# Nanobody mutations against a CMP/dCMP-type deaminase

The target is a CMP/dCMP-type deaminase domain-containing protein from the Terrabacteria group.

Target sequence: MCGTVGAAIETATGDVFVGVCVDTASSLGFCAEHSAAAAMLTAGQSEIVRMVAVDRHGAVLAPCGRCREFIIQLDEANVDTLVMTDLDSSIALRELLPFR

Starting nanobody, numbered sequentially along the chain: QVQLVESGGGLVQAGGSLRLSCAASGNSSSIYITGWYRQTPGSQRELVATILRVRNKDAGNTNYVDSVKGRFTISGDNAKNTVYLQMSSLKPEDTAVYYCNLVLINLREMRLESYWGQGTQVTVSS

Structure prediction before any mutation:
């Protein structure tokens, strides 16, 4: 689904959470964005202001539709999360929602 | 300005071990990915291993290409600003120039910056 190996998110309080892709038996893996968000949620936070995900080469990958929907469902403010789409480009998550 | 210096390459017999080091200077980012790549003449540079680092944390999440899993280990030492590649059970096909790569993640600026070292030769004789 997602080709990301690492993700980082910055919350509205300025905290940073990091996650990696979990690749287990084919039925159990999930993306790096989910891992970073899970760490954030465990710390009691849900509002994300900035995020990036990268593949195993360190290249930026925009979140897939599944990850976009997941992030939005965590907090209504996350439609405004700035998401990197290239090494020096970003857009608000709301702008990616029609593109699954 | 970020600079990367690789060391630890050399000639080794098949089945042997080497430890590569990548010392970074000028890295002010709190989040970064460091990786090792290798290249043989006439081929494109290929990934070997990466480690995702967060400043002030020694633990990092690693990724390996299948051909080196179980034989190579990537690790970091924040106090020395250095990333290591421990290579064991070396094979002639591991012969290549090994390059260190650093990708700085600057969330505040929404920018990634990529840097490369000049490479270190690893030669595995049969």

Every structure and effect described here comes from computational prediction and scoring of the interface, with nothing measured.

## Ile33Gln, Leu52Val, Arg108Glu

In the binder, Ile33 (CDR1) packs against target Val54, Leu52 (CDR2) meets target Val18, and Arg108 (CDR3) grazes target Glu10 and Arg50. What follows from Ile33Gln, Leu52Val and Arg108Glu?

Prediction: The candidate scores far below the starting nanobody, which remains the working design. No reliable pose emerges. Making one hydrophobic contact polar and shortening another may weaken the packing.

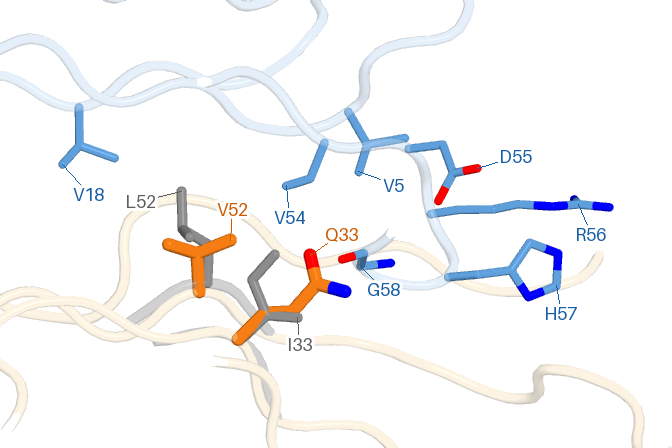
Leu52Val and Ile33Gln overlaid on the earlier pose near target Val18 and Val54, with old side chains gray, new ones orange and target residues blue. Only one of the repeated predictions is pictured each time, with dashes for its possible hydrogen bonds; the description keeps to bonds found in a majority of the models.

## Asn101Asp, Arg111Ile, Leu112Phe

In CDR3, Asn101 has no steady contact and Arg111 brushes target Met84, Leu87 and Asp88. Leu112 packs against target Val60, Met84 and Leu87, sharing a backbone hydrogen bond with Leu87. How do these three mutations fare?

Prediction: The effect is strongly negative, and the binding position becomes uncertain. Phenylalanine may crowd its site, though either companion mutation could be responsible.

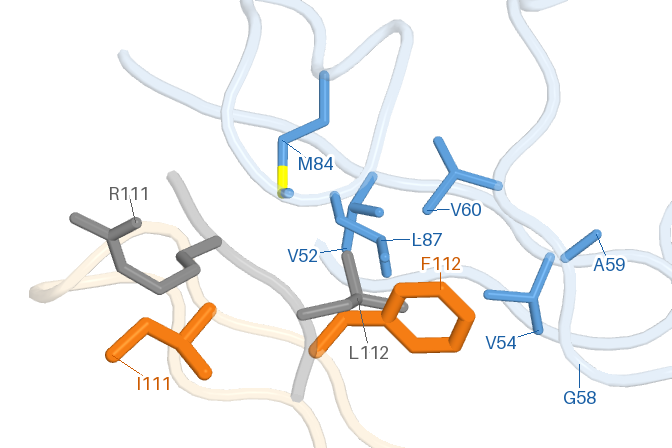
Leu112Phe and Arg111Ile near target Val60, Met84 and Leu87.

## Ile105Phe, Met110Asp, Arg111Tyr

Binder Ile105 rests on target Val52, Met110 lies against target Arg50, Leu82, Val83 and Met84, and Arg111 is peripheral. What happens with two aromatics and an acid here?

Prediction: The set is predicted to be very harmful, leaving no dependable pose. Aspartate probably suits the largely hydrophobic patch poorly, despite target Arg50 nearby.

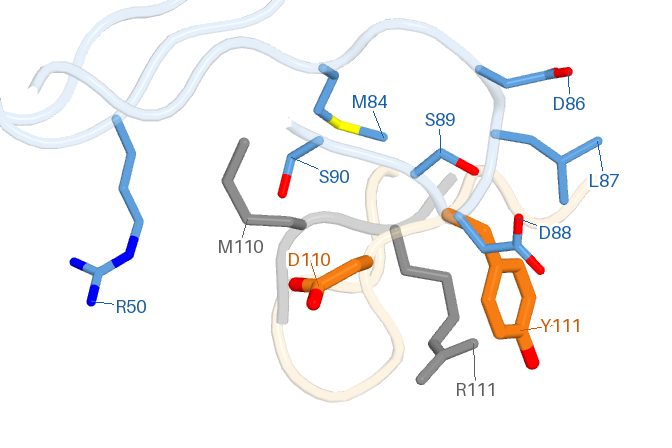
Met110Asp and Arg111Tyr overlaid on the earlier pose near target Arg50, Met84 and Asp88.

## Leu52Thr, Arg108Asn, Arg111Asn

Binder Leu52 covers target Val18, while both arginines touch the target only lightly. How do smaller, neutral polar residues compare?

Prediction: They score far below the working design, and the model cannot place the binder with confidence. Threonine offers less hydrophobic reach, and the arginines may matter more than their contacts suggest.

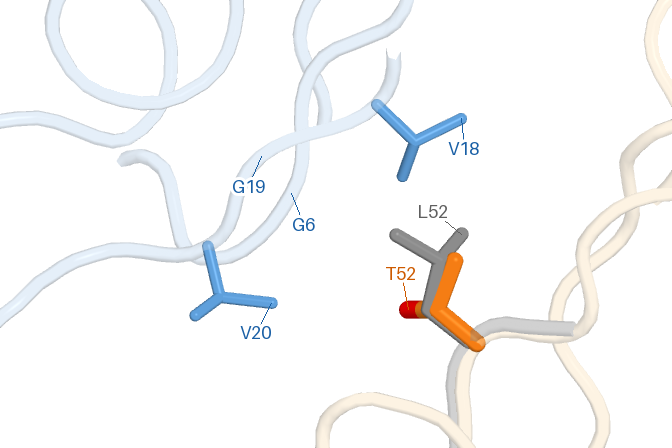
Leu52Thr overlaid on the earlier pose near target Gly6, Val18 and Val20.

## Ile31Tyr, Leu107Met, Leu112Tyr

Binder Ile31 contacts target Ala8 and Val16. Leu107 sits on target Ala8, Ile9, Arg50, Met51 and Val52, and Leu112 beside target Leu87. What do two tyrosines and a methionine do?

Prediction: The effect is heavily negative, with no convincing pose. The tyrosine rings may be too bulky for sites that held aliphatic side chains.

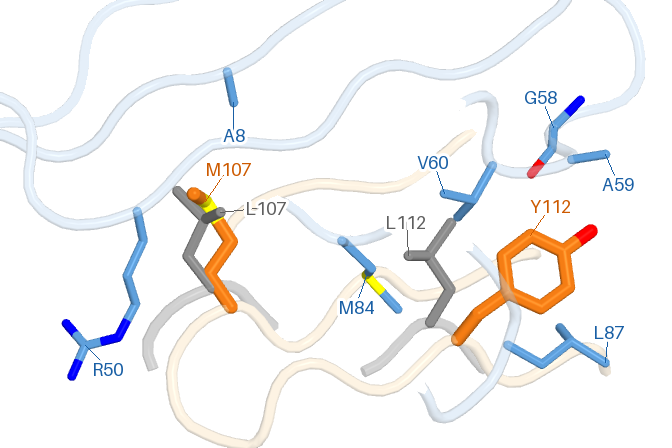
Leu107Met and Leu112Tyr near target Ala8, Arg50, Val60 and Leu87.

## Ile31Gly, Arg111Pro, Leu112Thr

Binder Ile31 packs on target Ala8 and Val16, and lightly engaged Arg111 precedes Leu112 and its backbone bond to target Leu87. What is the effect of glycine, proline and threonine?

Prediction: Together they are predicted to be very harmful, and the pose is unresolved. Glycine removes a packing side chain, while proline could distort the CDR3 backbone.

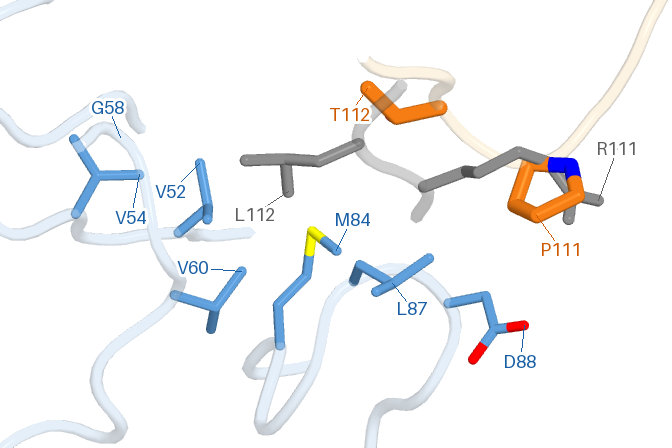
Leu112Thr and Arg111Pro overlaid on the earlier pose near target Val60, Met84 and Leu87.

## Thr50Val, Leu112Gln

Binder Thr50 in CDR2 skims target Arg56, and Leu112 contacts target Val60, Met84 and Leu87. How does the pair Thr50Val and Leu112Gln score?

Prediction: It scores below the working design. Binder Val50 only grazes target Val5. Gln112 keeps packing on target Leu87 but loses the other contacts and the backbone bond, which probably outweighs binder Leu52 reaching target Gly6.

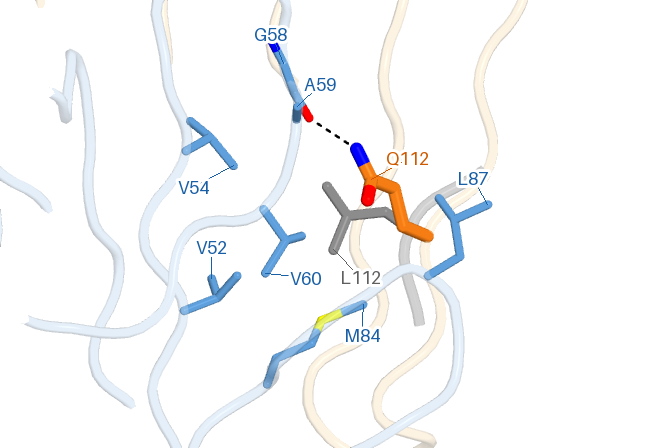
Leu112Gln near target Val60, Met84 and Leu87.

## Val54Gly, Arg111Phe

Binder Val54 in CDR2 leans on target Val18, and Arg111 brushes target Met84, Leu87 and Asp88. What comes of shrinking one and making the other aromatic?

Prediction: The effect is negative, and no trustworthy pose appears. Glycine gives up hydrophobic contact and may loosen CDR2, but its share cannot be separated from that of Arg111Phe.

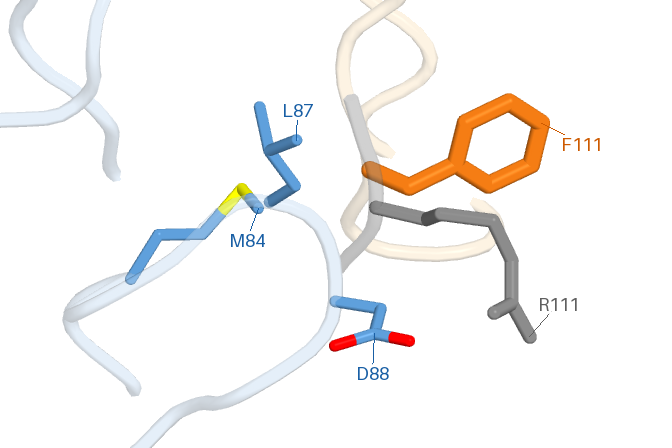
Arg111Phe near target Met84, Leu87 and Asp88.

## Ile33Leu, Leu112His

Binder Ile33 touches target Val54, and Leu112 touches target Val60, Met84 and Leu87. What do leucine and histidine change?

Prediction: The pair is predicted to be harmless but no improvement, so the working design stays. Leu33 merely skims target Asp55 through Gly58. His112 packs on target Val60 and hydrogen-bonds to the target Gly58 backbone, while its own backbone bonds to target Asp88. Binder Tyr37 also bonds to target His57. These polar contacts may offset the lost packing.

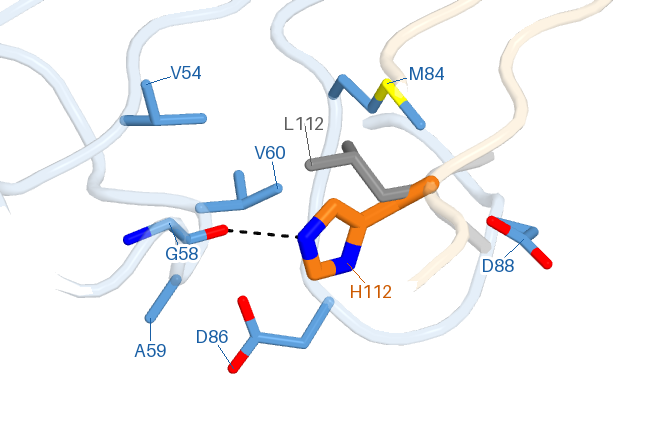
Leu112His near target Gly58, Val60 and Asp88.

## Asn101Ser, Met110Ile

Binder Asn101 makes no lasting contact, whereas Met110 spans target Arg50 and Leu82 through Met84. How do serine and isoleucine perform?

Prediction: The candidate scores below the working design and lacks a well-defined pose. Branched isoleucine may be unable to follow the surface as flexible methionine does.

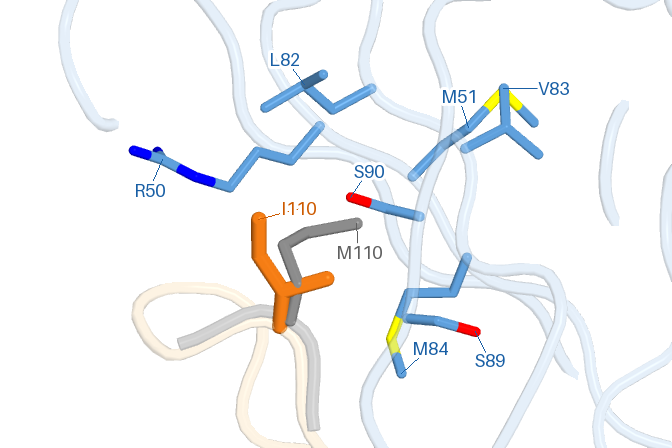
Met110Ile near target Arg50, Leu82 and Met84.

## Ile33Val, Leu107Ile

Binder Ile33 sits on target Val54, and Leu107 on target Ala8, Ile9 and Arg50 through Val52. What results from these two conservative mutations?

Prediction: The candidate scores above the starting nanobody and becomes the working design, carrying both mutations forward. Val33 keeps target Val54 and adds Arg56 and Gly58. Ile107 exchanges target Met51 and Val52 for Glu10. Binder Leu52 gains target Gly3 and Gly6, and Ile105 gains target Ala8, although Leu112 loses target Met84 and the backbone bond. The compact side chains may let the loops settle more snugly.

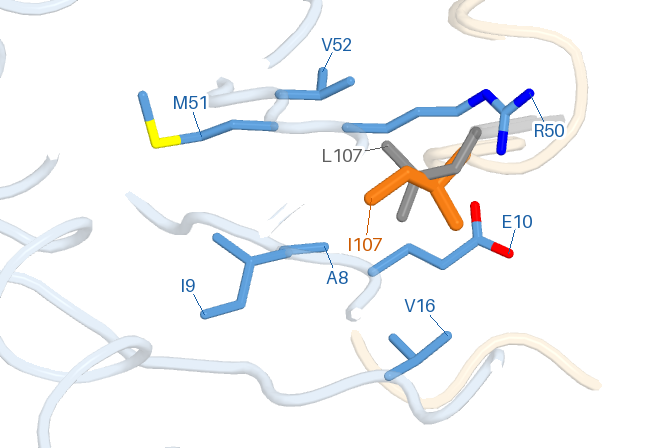
Leu107Ile near target Ala8, Ile9, Glu10 and Arg50.

## Ala59His, Arg108Tyr, Met110Leu

Binder Arg108 now forms a salt bridge with target Glu10 and a hydrogen bond to the target Gly14 backbone. Met110 covers target Arg50, Val52 and Leu82 through Met84, while Ala59 (CDR2) grazes target Cys2, Gly3 and Val20. What does replacing all three do?

Prediction: The effect is strongly negative. His59 stays peripheral, Tyr108 only packs on target Glu10, and Leu110 retains just target Arg50 and Leu82. Losing both the charge pair and part of methionine's coverage is the likely cause.

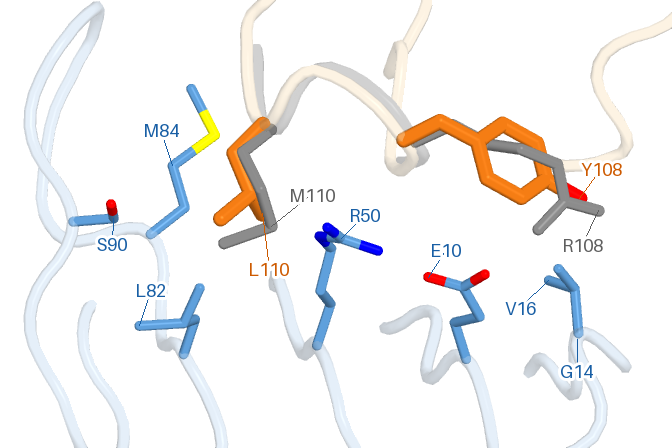
Met110Leu and Arg108Tyr near target Glu10, Gly14, Arg50 and Leu82.

## Ile31Met, Thr34Met, Lys57Ser

Binder Ile31 now packs on target Gly6 and Val18, while Thr34 and Lys57 have no steady contacts. How does this trio compare?

Prediction: It scores level with the working design and is not kept. Met31 extends over target Gly6, Ala7, Ala8 and Val54, and the other two remain unengaged. Binder Val33 loses target Val54, so packing seems mostly redistributed.

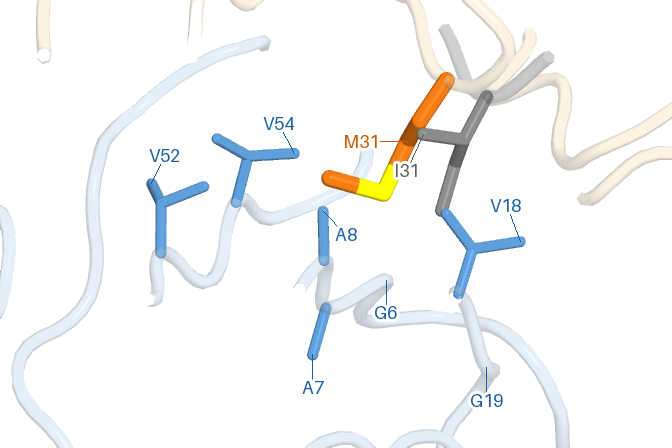
Ile31Met near target Gly6, Ala7, Ala8 and Val54.

## Thr50Gln, Arg111Phe

Binder Thr50 now hydrogen-bonds to the target Arg56 backbone, and Arg111 lightly touches target Met84 and Asp88. What do glutamine and phenylalanine bring?

Prediction: The pair is predicted to be harmful. Gln50 moves to target His57, packing on it and bonding to its backbone and side chain, while Phe111 stays marginal. Binder Val33 and Leu52 lose some packing, but the contacts do not clearly explain the decline.

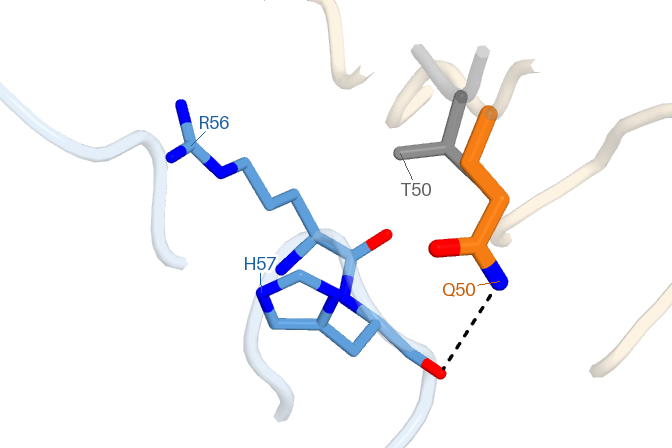
Thr50Gln near target Arg56 and His57.

## Ser30Ile, Ile31Met, Val54Ile

Binder Ser30 grazes target Val18, Ile31 packs on target Gly6 and Val18, and Val54 now only brushes target Val18 and Val20. What does extra hydrophobic bulk do here?

Prediction: The effect is neutral, and the working design stands. Ile30 packs on target Val18, Met31 covers target Gly6 through Ala8, and Ile54 remains loosely engaged. Packing lost at binder Val33 and Leu52 may cancel the gains.

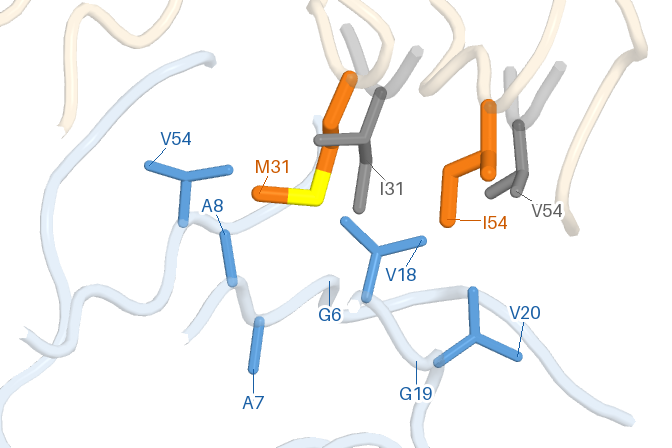
Ile31Met and Val54Ile near target Gly6, Ala8, Val18 and Val20.

## Ile31Met, Leu112Ala, Ser114Lys

Binder Ile31 meets target Gly6 and Val18, Leu112 now rests on target Ala59 and Val60, and Ser114 (CDR3) has no steady partner. How does this combination score?

Prediction: It is predicted to be helpful, and all three mutations enter the working design. Met31 packs on target Gly6, Ala7 and Val54. Ala112 packs on target Leu87 and restores the backbone bond, while Lys114 just grazes that residue. Binder Val54 gains target Gly6 and Val18. Ile31Met has appeared in two neutral candidates, so a closer backbone approach at Ala112 is a plausible, though unisolated, explanation.

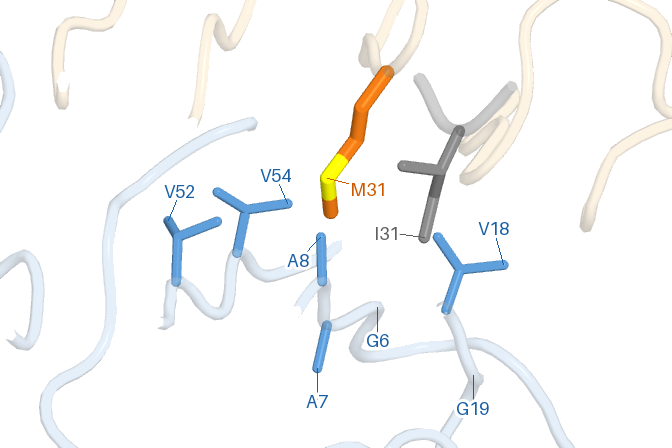
Ile31Met among target Gly6, Ala7, Val18 and Val54.

## Met31Tyr, Leu52Ile

Binder Met31 lies across target Gly6, Ala7 and Val54, and Leu52 now contacts target Val5. What happens with tyrosine and isoleucine?

Prediction: The candidate scores far below the working design. Tyr31 packs only on target Ala8, and Ile52 shifts to target Gly6. Binder Thr50 loses its hydrogen bond, and binder Val54 loses target Gly6 and Val20. A rigid ring and altered branching may push the loops out of register.

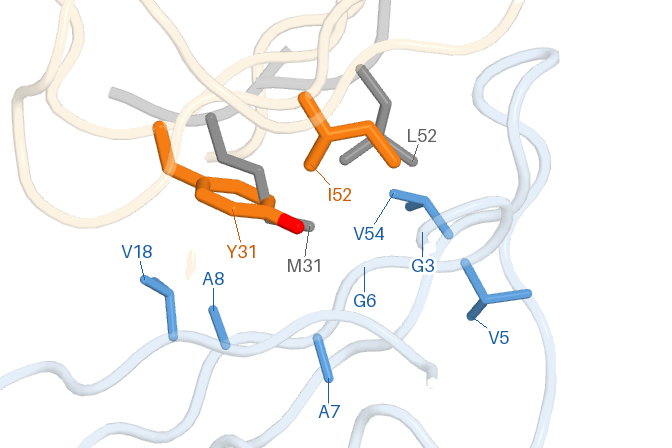
Leu52Ile and Met31Tyr near target Val5, Gly6 and Ala8.

## Ile105Asp, Ile107Lys

Binder Ile105 packs on target Val52 and Val54, and Ile107 on target Ala8, Ile9, Arg50 and Val52. What is the effect of charging both positions?

Prediction: It is strongly negative, with no credible pose. Burying charges against these mostly nonpolar strands probably costs too much lost hydration.

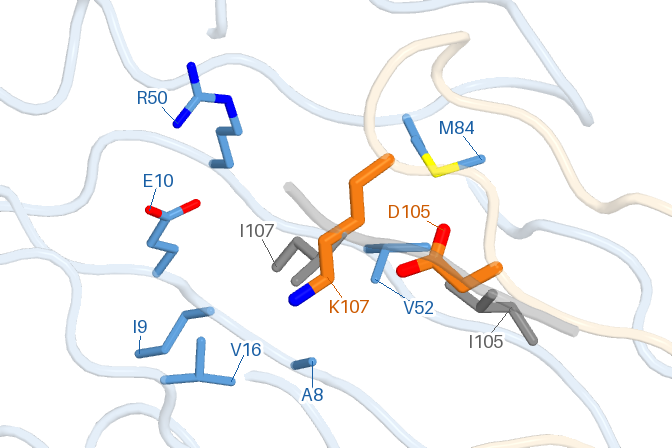
Ile107Lys and Ile105Asp overlaid on the earlier pose near target Ala8, Arg50 and Val52.

## Ile107Val, Arg111Phe, Ala112Pro

Binder Ile107 contacts target Ala8, Ile9, Arg50 and Val52, Arg111 brushes target Met84 and Leu87, and Ala112 bonds to the target Leu87 backbone. How do valine, phenylalanine and proline fare?

Prediction: The set is predicted to be very harmful, and the binder's placement is uncertain. Valine offers less packing surface, and proline lacks the amide hydrogen that the backbone bond may need.

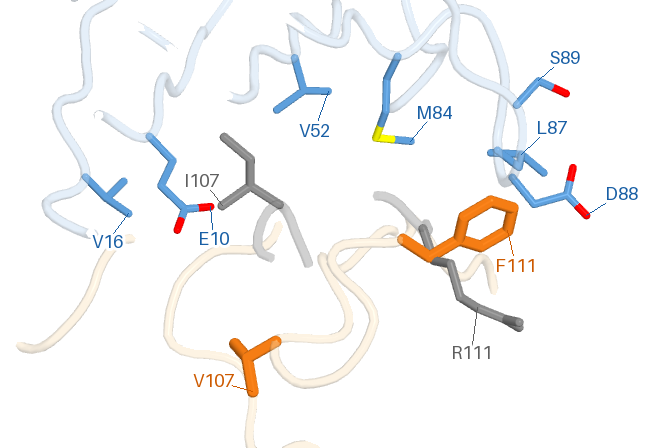
Ile107Val and Arg111Phe overlaid on the earlier pose near target Val52, Met84 and Leu87.

## The resulting design

The best design carries Ile31Met, Ile33Val, Leu107Ile, Leu112Ala and Ser114Lys. It scores far above the starting nanobody, with a moderately confident predicted interface.

Its sequence: QVQLVESGGGLVQAGGSLRLSCAASGNSSSMYVTGWYRQTPGSQRELVATILRVRNKDAGNTNYVDSVKGRFTISGDNAKNTVYLQMSSLKPEDTAVYYCNLVLINIREMRAEKYWGQGTQVTVSS

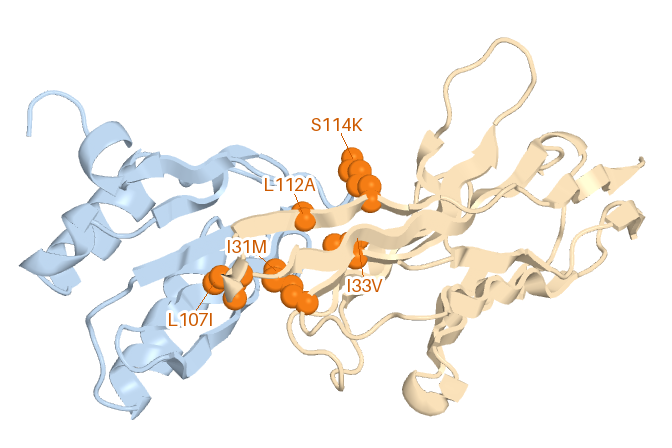
The whole complex, with the target pale blue, the binder pale orange and side chains that differ from the start as orange spheres.

## What this target wants

Mutations always come in groups here, so each preference is an inference. The predictions favor aliphatic side chains across the target's strands: binder Ile105 and Ile107 over target Val52 and its neighbors, flexible Met110 along target Leu82 through Met84, and compact Val33 against target Val54 and Gly58. Methionine or isoleucine suits binder position 31, while binder Leu52 and Val54 cover target Val5, Gly6, Val18 and Val20.

The favored polar contacts are binder Arg108 with target Glu10 and Gly14, Thr50 with the target Arg56 backbone, and a small Ala112 whose backbone pairs with target Leu87, although histidine is tolerated there in one pairing.

The predictions disfavor charges at binder positions 105, 107 and 110, aromatics at 31 and 105, phenylalanine or tyrosine at 112, beta-branching at 52, glycine at 31 or 54, and proline at 111 or 112. They also favor keeping binder Arg111: every candidate replacing it scores lower, although its light contacts do not explain why.